# A minibinder against a bacterial SprT-like protein

The binder covers a surface of a bacterial SprT-like domain-containing protein made up of a β-strand, nearby loops and neighboring helices. It offers backbone hydrogen-bonding groups and a mixture of nonpolar, polar and positively charged side chains.

Target sequence: MNIKRILERITGCSISITYTDNRVNIISFTRKKGHISLRLQRIFMDAPLDVVQEIGQLLKNPGRKTPLINEYFKKNRWRIRKKARLTGRIEPVGRVYNLKRLFDRLNREYFSGQLDTIVTWGRRSPRRAVRKRTLGSYNAETRTIRINPILDSPGVPSYFIEYVLYHEMLHAYLGIKKDHRGRMRAHTPRFRELERRFRHYNKAVEWEKRLQSR

The 65-residue starting binder has two helices and two strands: SFKELKEKGRELYKKYQEDPSVFEELKKVFEELLKEYEKRGKDEDVEFSLIADPENGDLFAFIID

Predicted structure:
């Protein structure tokens, strides 16, 4: 379903949609000169046609009643609570690096500003020495990127943080699909092609090799 | 005035986030704002929102800045 086109047809306006995770302000919009800027809670991405049509009528007449939207929200608000619980603590500003600033720049540069993922420093696991440490991860259910705080150090060059972050952004961009066992398929040929397009790919790979040889 | 109504709505919306008991007053302000918005040709720079009641999940339309 193409929600944007449906709403444009109903309203006669051009529409930009920003998906949000706001638990209180569920739908909001402004209208200027034939354009509507719509903020839409992410649970409405899966809404049935009748609910989407009611959103269109709301955009035309903000005072109208919204029984279908209300019913859909009540049936699906558990998804908002679950995502909040699974997402956990969000702390994008580190001691050395601001992940949000880096994310926004990479998003503009490589993804046309289209990614709407949460980015945060991860939690250290001090009592478990792990032989293999992941430097970053992407959780598709919560749309959250976590970066290992070991990288939040003046000794780590910014292009390496960016490489790790870009790698996880590719998971979000390509929409990792689950196999029949519910496992994510991560590294397709397309993924590898896009990974090598990162401006500092070679330097980042060389940096990683030197880090691991110690 | 429309400006005054918007400011009152903004204040009540902030209070509503901490204290749901102001909800009925917020609804009344929204009804007044909607009437004034419609009189002014619907091209005013306002943001319309559906806001969730934290207790029961009901959604209500409001104007906020």
């Amino acid at each position: 379903m193409n929600i944007k086109r449906i709403l444009e047809r109903i309203t006669g306006c051009s529409i930009s949609i920003t998906y949000t995770d706001n638990r209180v302000n569920i739908i909001s919009f402004t209208r200027k000169k034939g354009h509507i800027s719509l903020r839409l809670q992410r649970i409405f991405m899966d809404a049935p046609l009748d609910v989407v049509q009611e959103i269109g009528q709301l955009l035309k007449n903000p005072g109208r009643k919204t029984p279908l939207i209300n019913e859909y929200f009540k049936k699906n608000r558990w998804r908002i609570r679950k995502k909040a619980r699974l997402t956990g603590r969000i702390e994008p500003v580190g001691r050395v690096y601001n992940l949000k600033r880096l994310f926004d720049r990479l998003n503009r540069e490589y993804f046309s500003g289209q990614l709407d993922t949460i980015v945060t420093w991860g939690r250290r696991s001090p009592r478990r020495a792990v032989r293999k440490r992941t430097l970053g991860s992407y959780n598709a259910e919560t749309r959250t990127i976590r970066i290992n705080p070991i990288l939040d150090s003046p000794g780590v060059p910014s292009y390496f943080i960016e490489y790790v972050l870009y790698h996880e952004m590719l998971h979000a961009y390509l929409g990792i699909k689950k196999d029949h066992r519910g496992r994510m398929r991560a590294h397709t040929p397309r993924f590898r092609e896009l990974e090598r397009r990162f401006r500092h790919y070679n330097k980042a790979v060389e940096w990683e090799k030197r880090l691991q040889s110690r | 005035s429309f400006k005054e109504l918007k400011e009152k709505g903004r204040e009540l919306y902030k209070k509503y986030q901490e204290d749901p008991s102001v909800f009925e007053e917020l609804k009344k302000v929204f009804e007044e704002l909607l009437k004034e918005y419609e009189k002014r040709g619907k091209d005013e720079d306002v943001e319309f929102s559906l806001i969730a009641d934290p207790e029961n999940g009901d959604l209500f339309a409001f104007i906020i800045d």

All structures and outcomes here are computed, so statements about binding reflect the predicted quality of the interface, with no experiment behind them. Each step alters the baseline, the best design so far, and is compared with it. Changes are always to the binder and are kept only where stated.

## The strands and their surroundings

Binder Asp58, on the second strand, forms a salt bridge with target Lys74. What does Asp58→Tyr do?

Predicted affinity decreases. The variant cannot be placed reliably on the target, so its contacts are unknown, but losing the negative charge opposite the lysine is a likely cause.

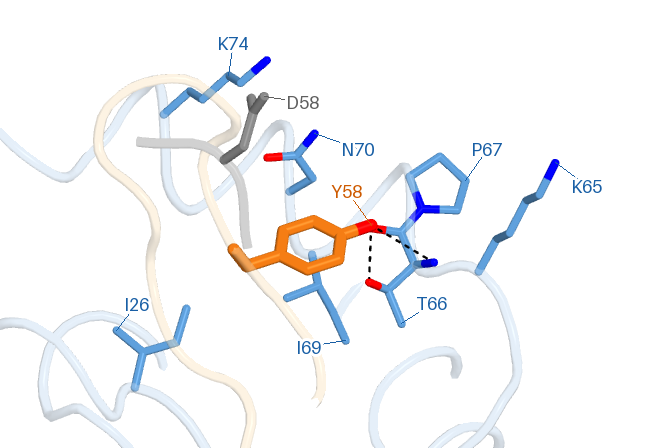
Asp58→Tyr, with the old side chain gray, the new one orange and target residues, including Asn70 and Lys74, blue. Here and below, any dashes link polar atoms that lie close in one sampled model; some don't hold up in repeat predictions, and the text doesn't count them.

Binder Tyr13 grazes target Val24 and Asn25. On the binder's first strand, Phe48 pairs its backbone with target Phe29 and rests against that residue and Pro62, while Leu50 pairs with target Ile26 and Ile27 and contacts Ile27 and Leu58. How does Tyr13→Arg + Phe48→Leu + Leu50→Glu fare?

It scores far below the baseline, with no dependable bound arrangement. Burying glutamate among nonpolar side chains is plausibly costly, but this step cannot divide the blame.

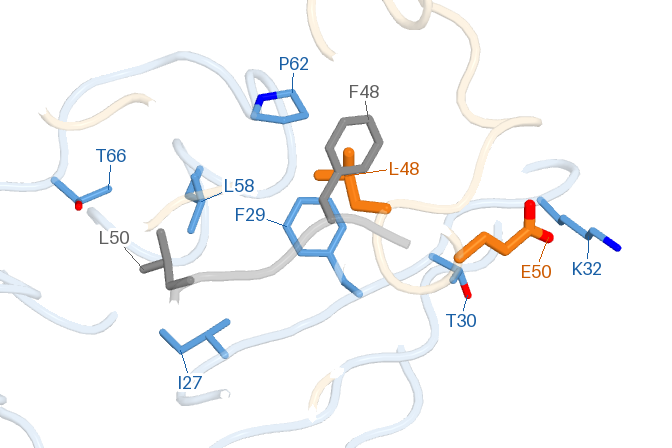
Leu50→Glu and Phe48→Leu, overlaid on the earlier pose near target Ile27, Phe29, Leu58 and Pro62.

On the binder's second strand, Ile64 only brushes target Asn25. What follows from Ile64→His?

The change is predicted to be harmless. Histidine makes equally faint contact, suggesting a peripheral position. Elsewhere, binder Asp45 loses its packing and salt bridge with target Lys32.

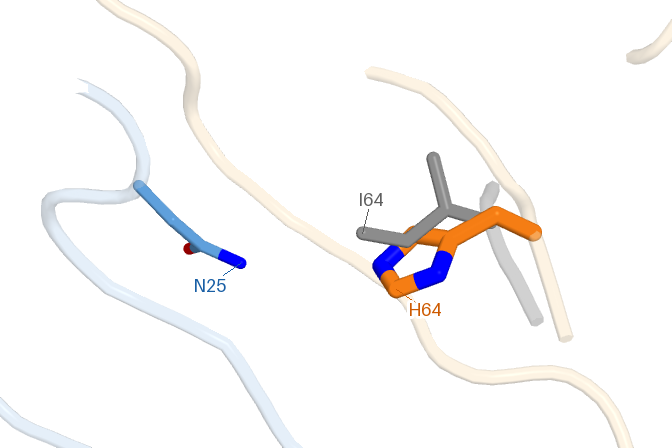
Ile64→His beside target Asn25.

What happens when Phe48→Leu alone replaces the ring lying against target Phe29 and Pro62?

The variant comes out behind in the prediction. Its placement is uncertain, but leucine probably fits the target's aromatic and proline rings less well than a broad, flat side chain does.

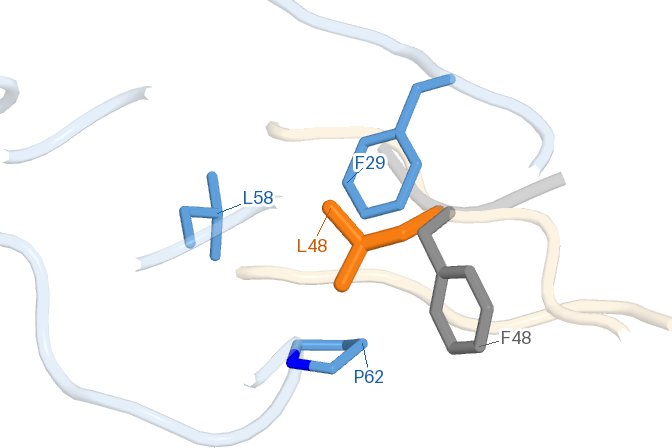
Phe48→Leu with target Phe29, Leu58 and Pro62.

Binder Leu59 reaches from the second strand to target Ile26, Ile69, Asn70 and Phe73. How does Leu59→Val compare?

It scores about level with the baseline. Valine retains only Ile26 and Asn70, and binder Ala52 loses contact with target Ile26. A smaller nonpolar residue apparently suffices here.

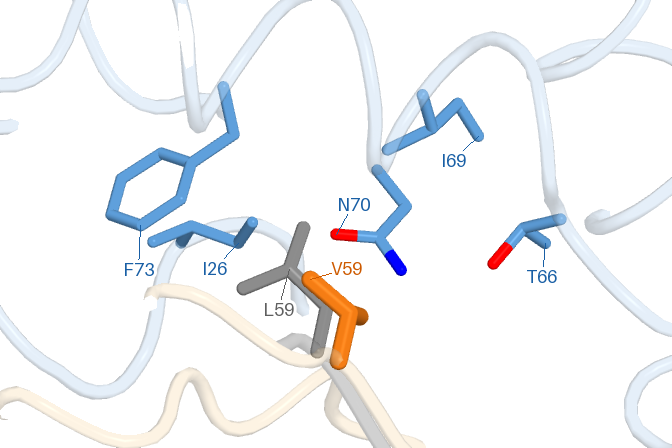
Leu59→Val with target Ile26, Ile69, Asn70 and Phe73.

Leu33, in the binder's second helix, has no lasting contact with the target. Does Leu33→Val matter?

Predicted affinity holds steady. Valine also stays clear of the target, which may explain why, although binder Asp45 stops resting against target Lys32.

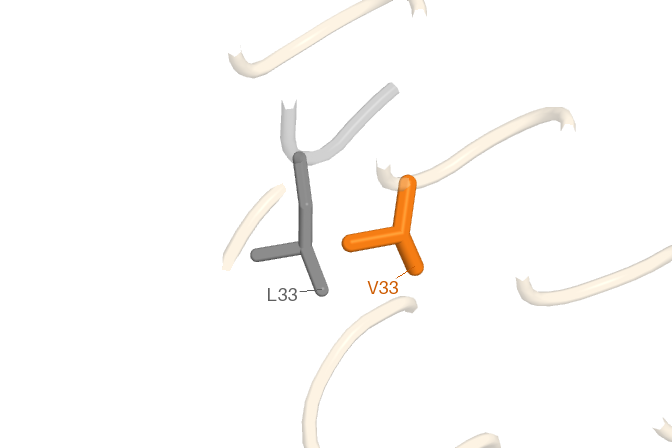
Leu33→Val, with no target residue close enough to draw.

Binder Leu50 sets its side chain against target Ile27 and Leu58. What is the effect of Leu50→Met?

The designs come out about even in the prediction. Methionine keeps these contacts and the backbone bonds and adds target Thr66, while binder Asp45 and Leu59 lose target Lys32 and Ile69, respectively. The site seems to accommodate a longer, flexible nonpolar chain.

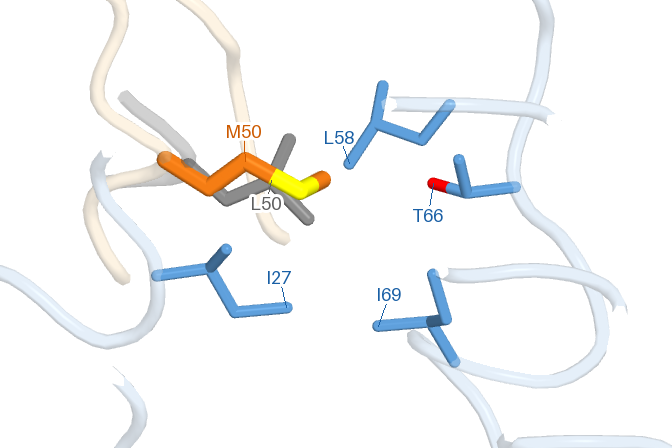
Leu50→Met among target Ile27, Leu58, Thr66 and Ile69.

## The loops and helices

Binder Asp45, in a loop, lies against target Lys32 and forms a salt bridge with it. Where does Asp45→Gln leave the design?

Predicted affinity is essentially unchanged. Glutamine merely skims target Arg31 and Lys32. The bridge appears dispensable, perhaps because water competes well for exposed charges.

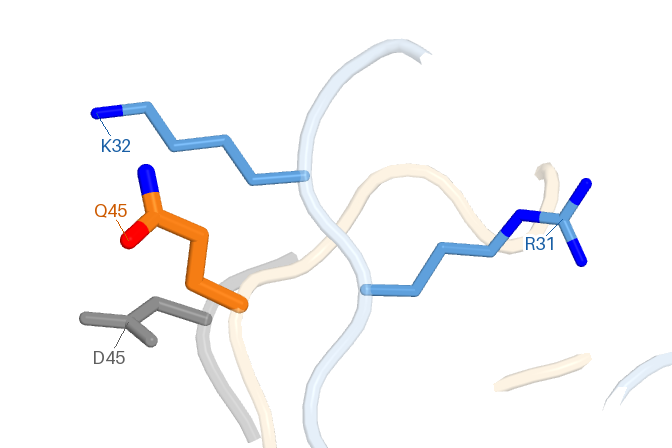
Asp45→Gln near target Arg31 and Lys32.

Phe2 and Glu7, in the binder's first helix, lack stable target contacts, and its loop residue Pro54 grazes target Arg77. What comes of Phe2→Tyr + Glu7→Lys + Pro54→Leu?

Predicted affinity increases, and all three changes enter the baseline. Leu54 nestles against target Arg23 and Val24 and makes a backbone hydrogen bond to Arg77, while Tyr2 and Lys7 stay off the interface. Binder Tyr13 gains a hydrogen bond to target Asn25, and binder Asp45 lets go of target Lys32. The new loop contacts are a plausible cause, though no change is tested alone.

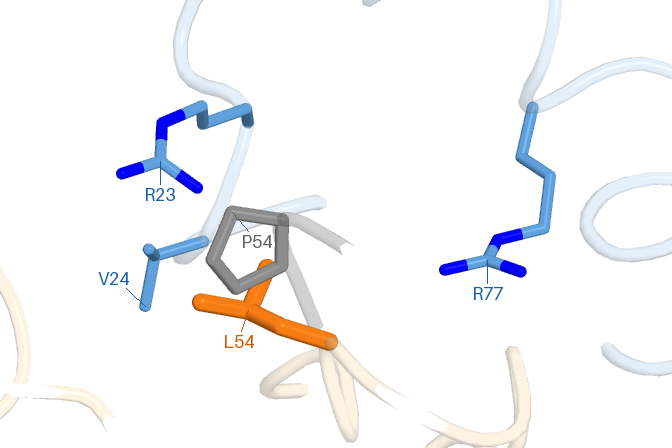
Pro54→Leu near target Arg23, Val24 and Arg77, with the old binder overlaid on the new pose.

Phe30, in the binder's second helix, makes no consistent target contact. How does Phe30→Gln turn out?

It is predicted to be helpful and is carried forward. Glutamine does not engage the target either, binder Tyr13 loses its new hydrogen bond, and binder Leu59 slips off target Ile69. The contacts do not explain the gain.

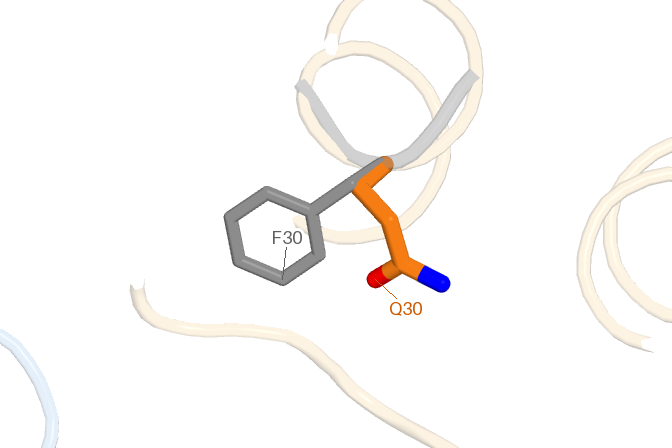
Phe30→Gln, with the old binder overlaid on the new pose and no target residue within drawing range.

Gln17, in the binder's first helix, lightly touches target Val24. What does Gln17→Leu bring?

It scores above the baseline and replaces it. Leucine now packs against Val24, probably because a nonpolar side chain covers valine's methyl groups better than a polar amide can.

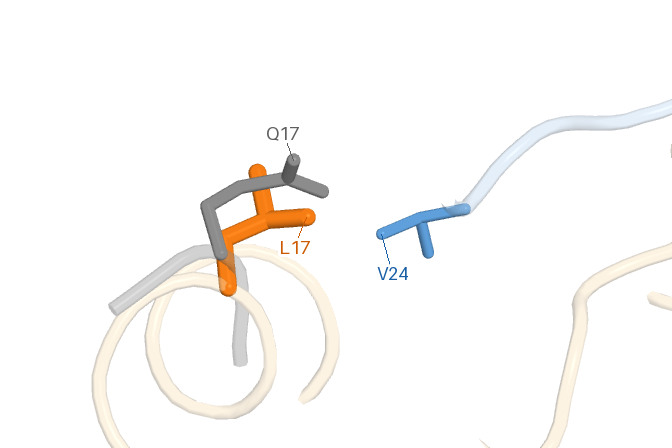
Gln17→Leu beside target Val24.

Binder loop residue Glu55 has only glancing contact with target Arg77. Does Glu55→Asp shift the prediction?

It scores about the same. Aspartate keeps both the charge and the marginal contact, so side-chain length seems to matter little here.

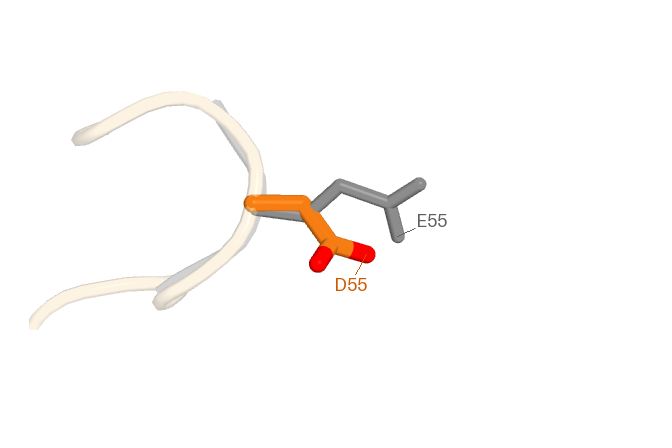
Glu55→Asp, with the old binder superimposed on the new pose and no target residue near enough to show.

## Along the two strands

Binder Phe48 still meets target Phe29 and Pro62. How does Phe48→Leu fare on the current baseline?

Predicted affinity decreases sharply. Leucine keeps both partners and the backbone pairing, but binder Glu47 loses its hydrogen bond to target Ser28. Binder Val46 gains backbone pairing and packing with target Arg31, and binder Asp45 again touches target Lys32. These shifts do not explain so large a drop, but both tests of this change suggest that the ring provides a fit leucine cannot match.

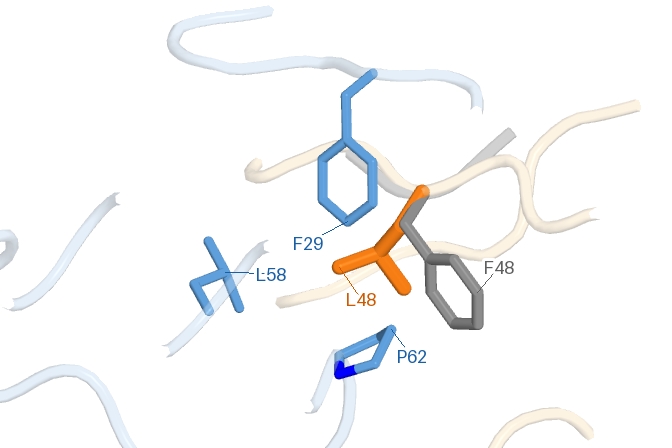
Phe48→Leu beside target Phe29, Leu58 and Pro62.

Phe62, on the binder's second strand, has no regular partner on the target. What results from Phe62→Ala?

The change is predicted to be harmless. Alanine has no partner either, suggesting that this ring contributes little to the interface.

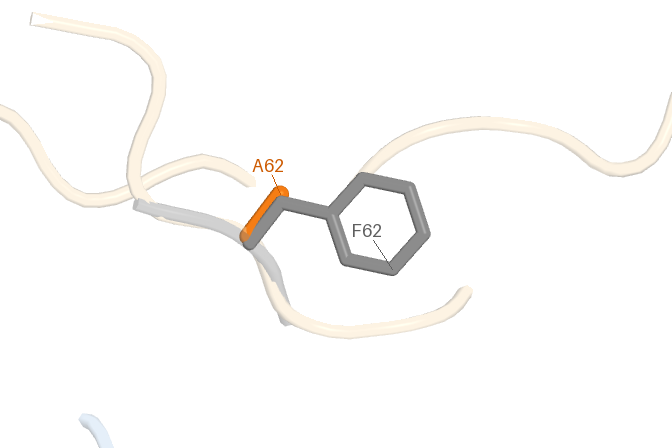
Phe62→Ala, with no target residue close enough to appear.

Binder Ile51, on the first strand, leans on target Val24 and Asn25. What about Ile51→Val?

Neither design comes out clearly ahead in the prediction. Valine keeps Val24 but loses Asn25, while binder Asp45 regains contact with target Lys32. Both side chains are β-branched and suit strands, which may explain the tolerance.

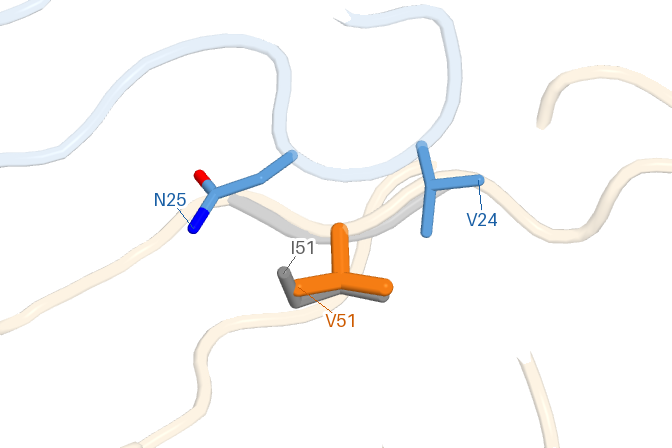
Ile51→Val with target Val24 and Asn25.

Binder Ile64 now has no persistent target contact. Does Ile64→Leu make a difference?

Predicted affinity stays about where it is. Leucine just reaches target Asn25, as histidine does, again pointing to a peripheral position.

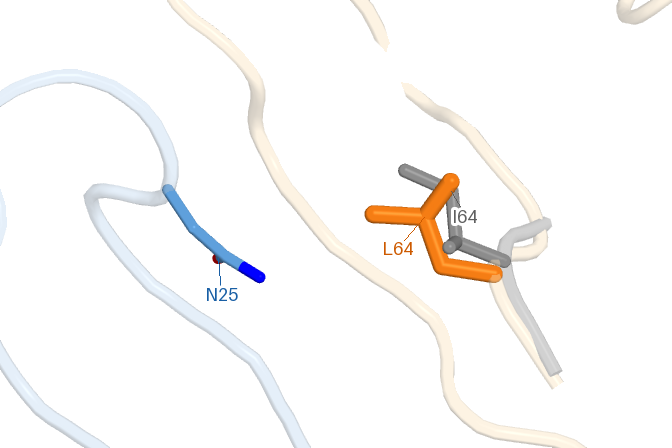
Ile64→Leu near target Asn25.

Binder Leu59 contacts target Ile26, Asn70, Phe73 and, in this comparison, Ile69. How does the design respond to Leu59→Asp?

The change is predicted to be very harmful. Aspartate holds no steady contact, and binder Phe60 takes over target Ile26, Asn70 and Phe73. Binder Tyr13 and Ala52 lose their packing with target Val24 and Ile26, respectively, and the hydrogen bond from binder Glu47 to target Ser28 disappears. Since valine is tolerated on the starting design, the likely problem is charge in a largely nonpolar patch, more than size.

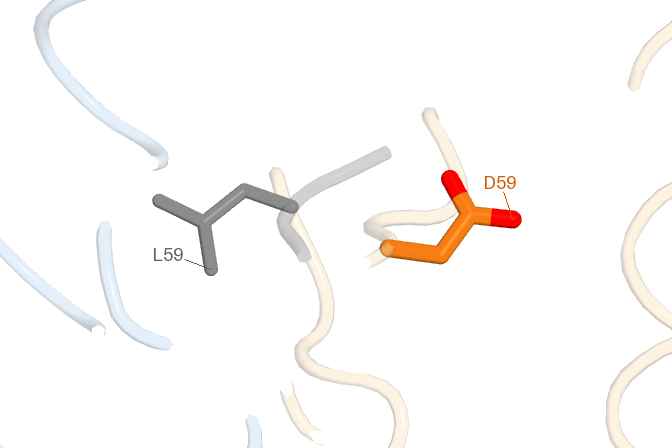
Leu59→Asp, with the old binder overlaid on the new pose and no target residue close enough to draw.

## The whole interface

The best design carries Phe2→Tyr + Glu7→Lys + Gln17→Leu + Phe30→Gln + Pro54→Leu. It comes out far ahead of the start in the prediction, with a confidently modelled interface.

Its sequence: SYKELKKKGRELYKKYLEDPSVFEELKKVQEELLKEYEKRGKDEDVEFSLIADLENGDLFAFIID

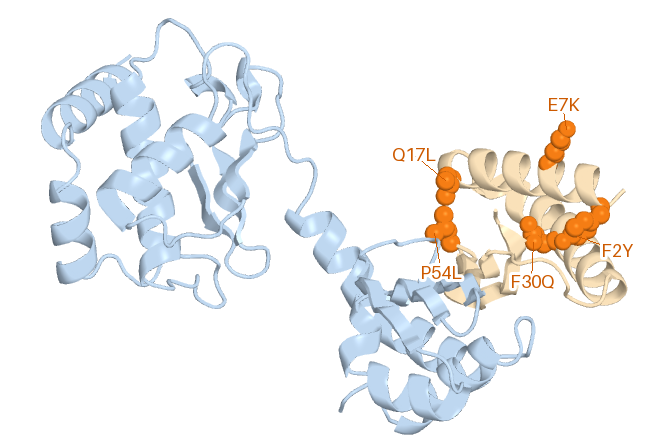
The final complex, with the target pale blue, the binder pale orange and side chains that differ from the start as orange spheres.

The predictions favor a binder strand that pairs with the target's backbone, joining binder Phe48 to Phe29, Leu50 to Ile26 and Ile27, and Ala52 to Val24. Binder Glu47 and Ser49 add hydrogen bonds to target Ser28 and Asn25. The favored side chains on the binder are phenylalanine at 48, leucine or methionine at 50, leucine or valine at 59, and aspartate at 58, opposite target Lys74.

They also favor nonpolar cover around target Val24, supplied by binder Leu17 together with Tyr13, Tyr16, Ile51 and Leu54. Glutamine at binder position 30 is preferred for reasons the contacts leave open, while positions 33, 45, 55, 62 and 64 tolerate the changes tried. The predictions argue against leucine at 48, tyrosine at 58, and a negative charge at 59 or, less certainly, at 50.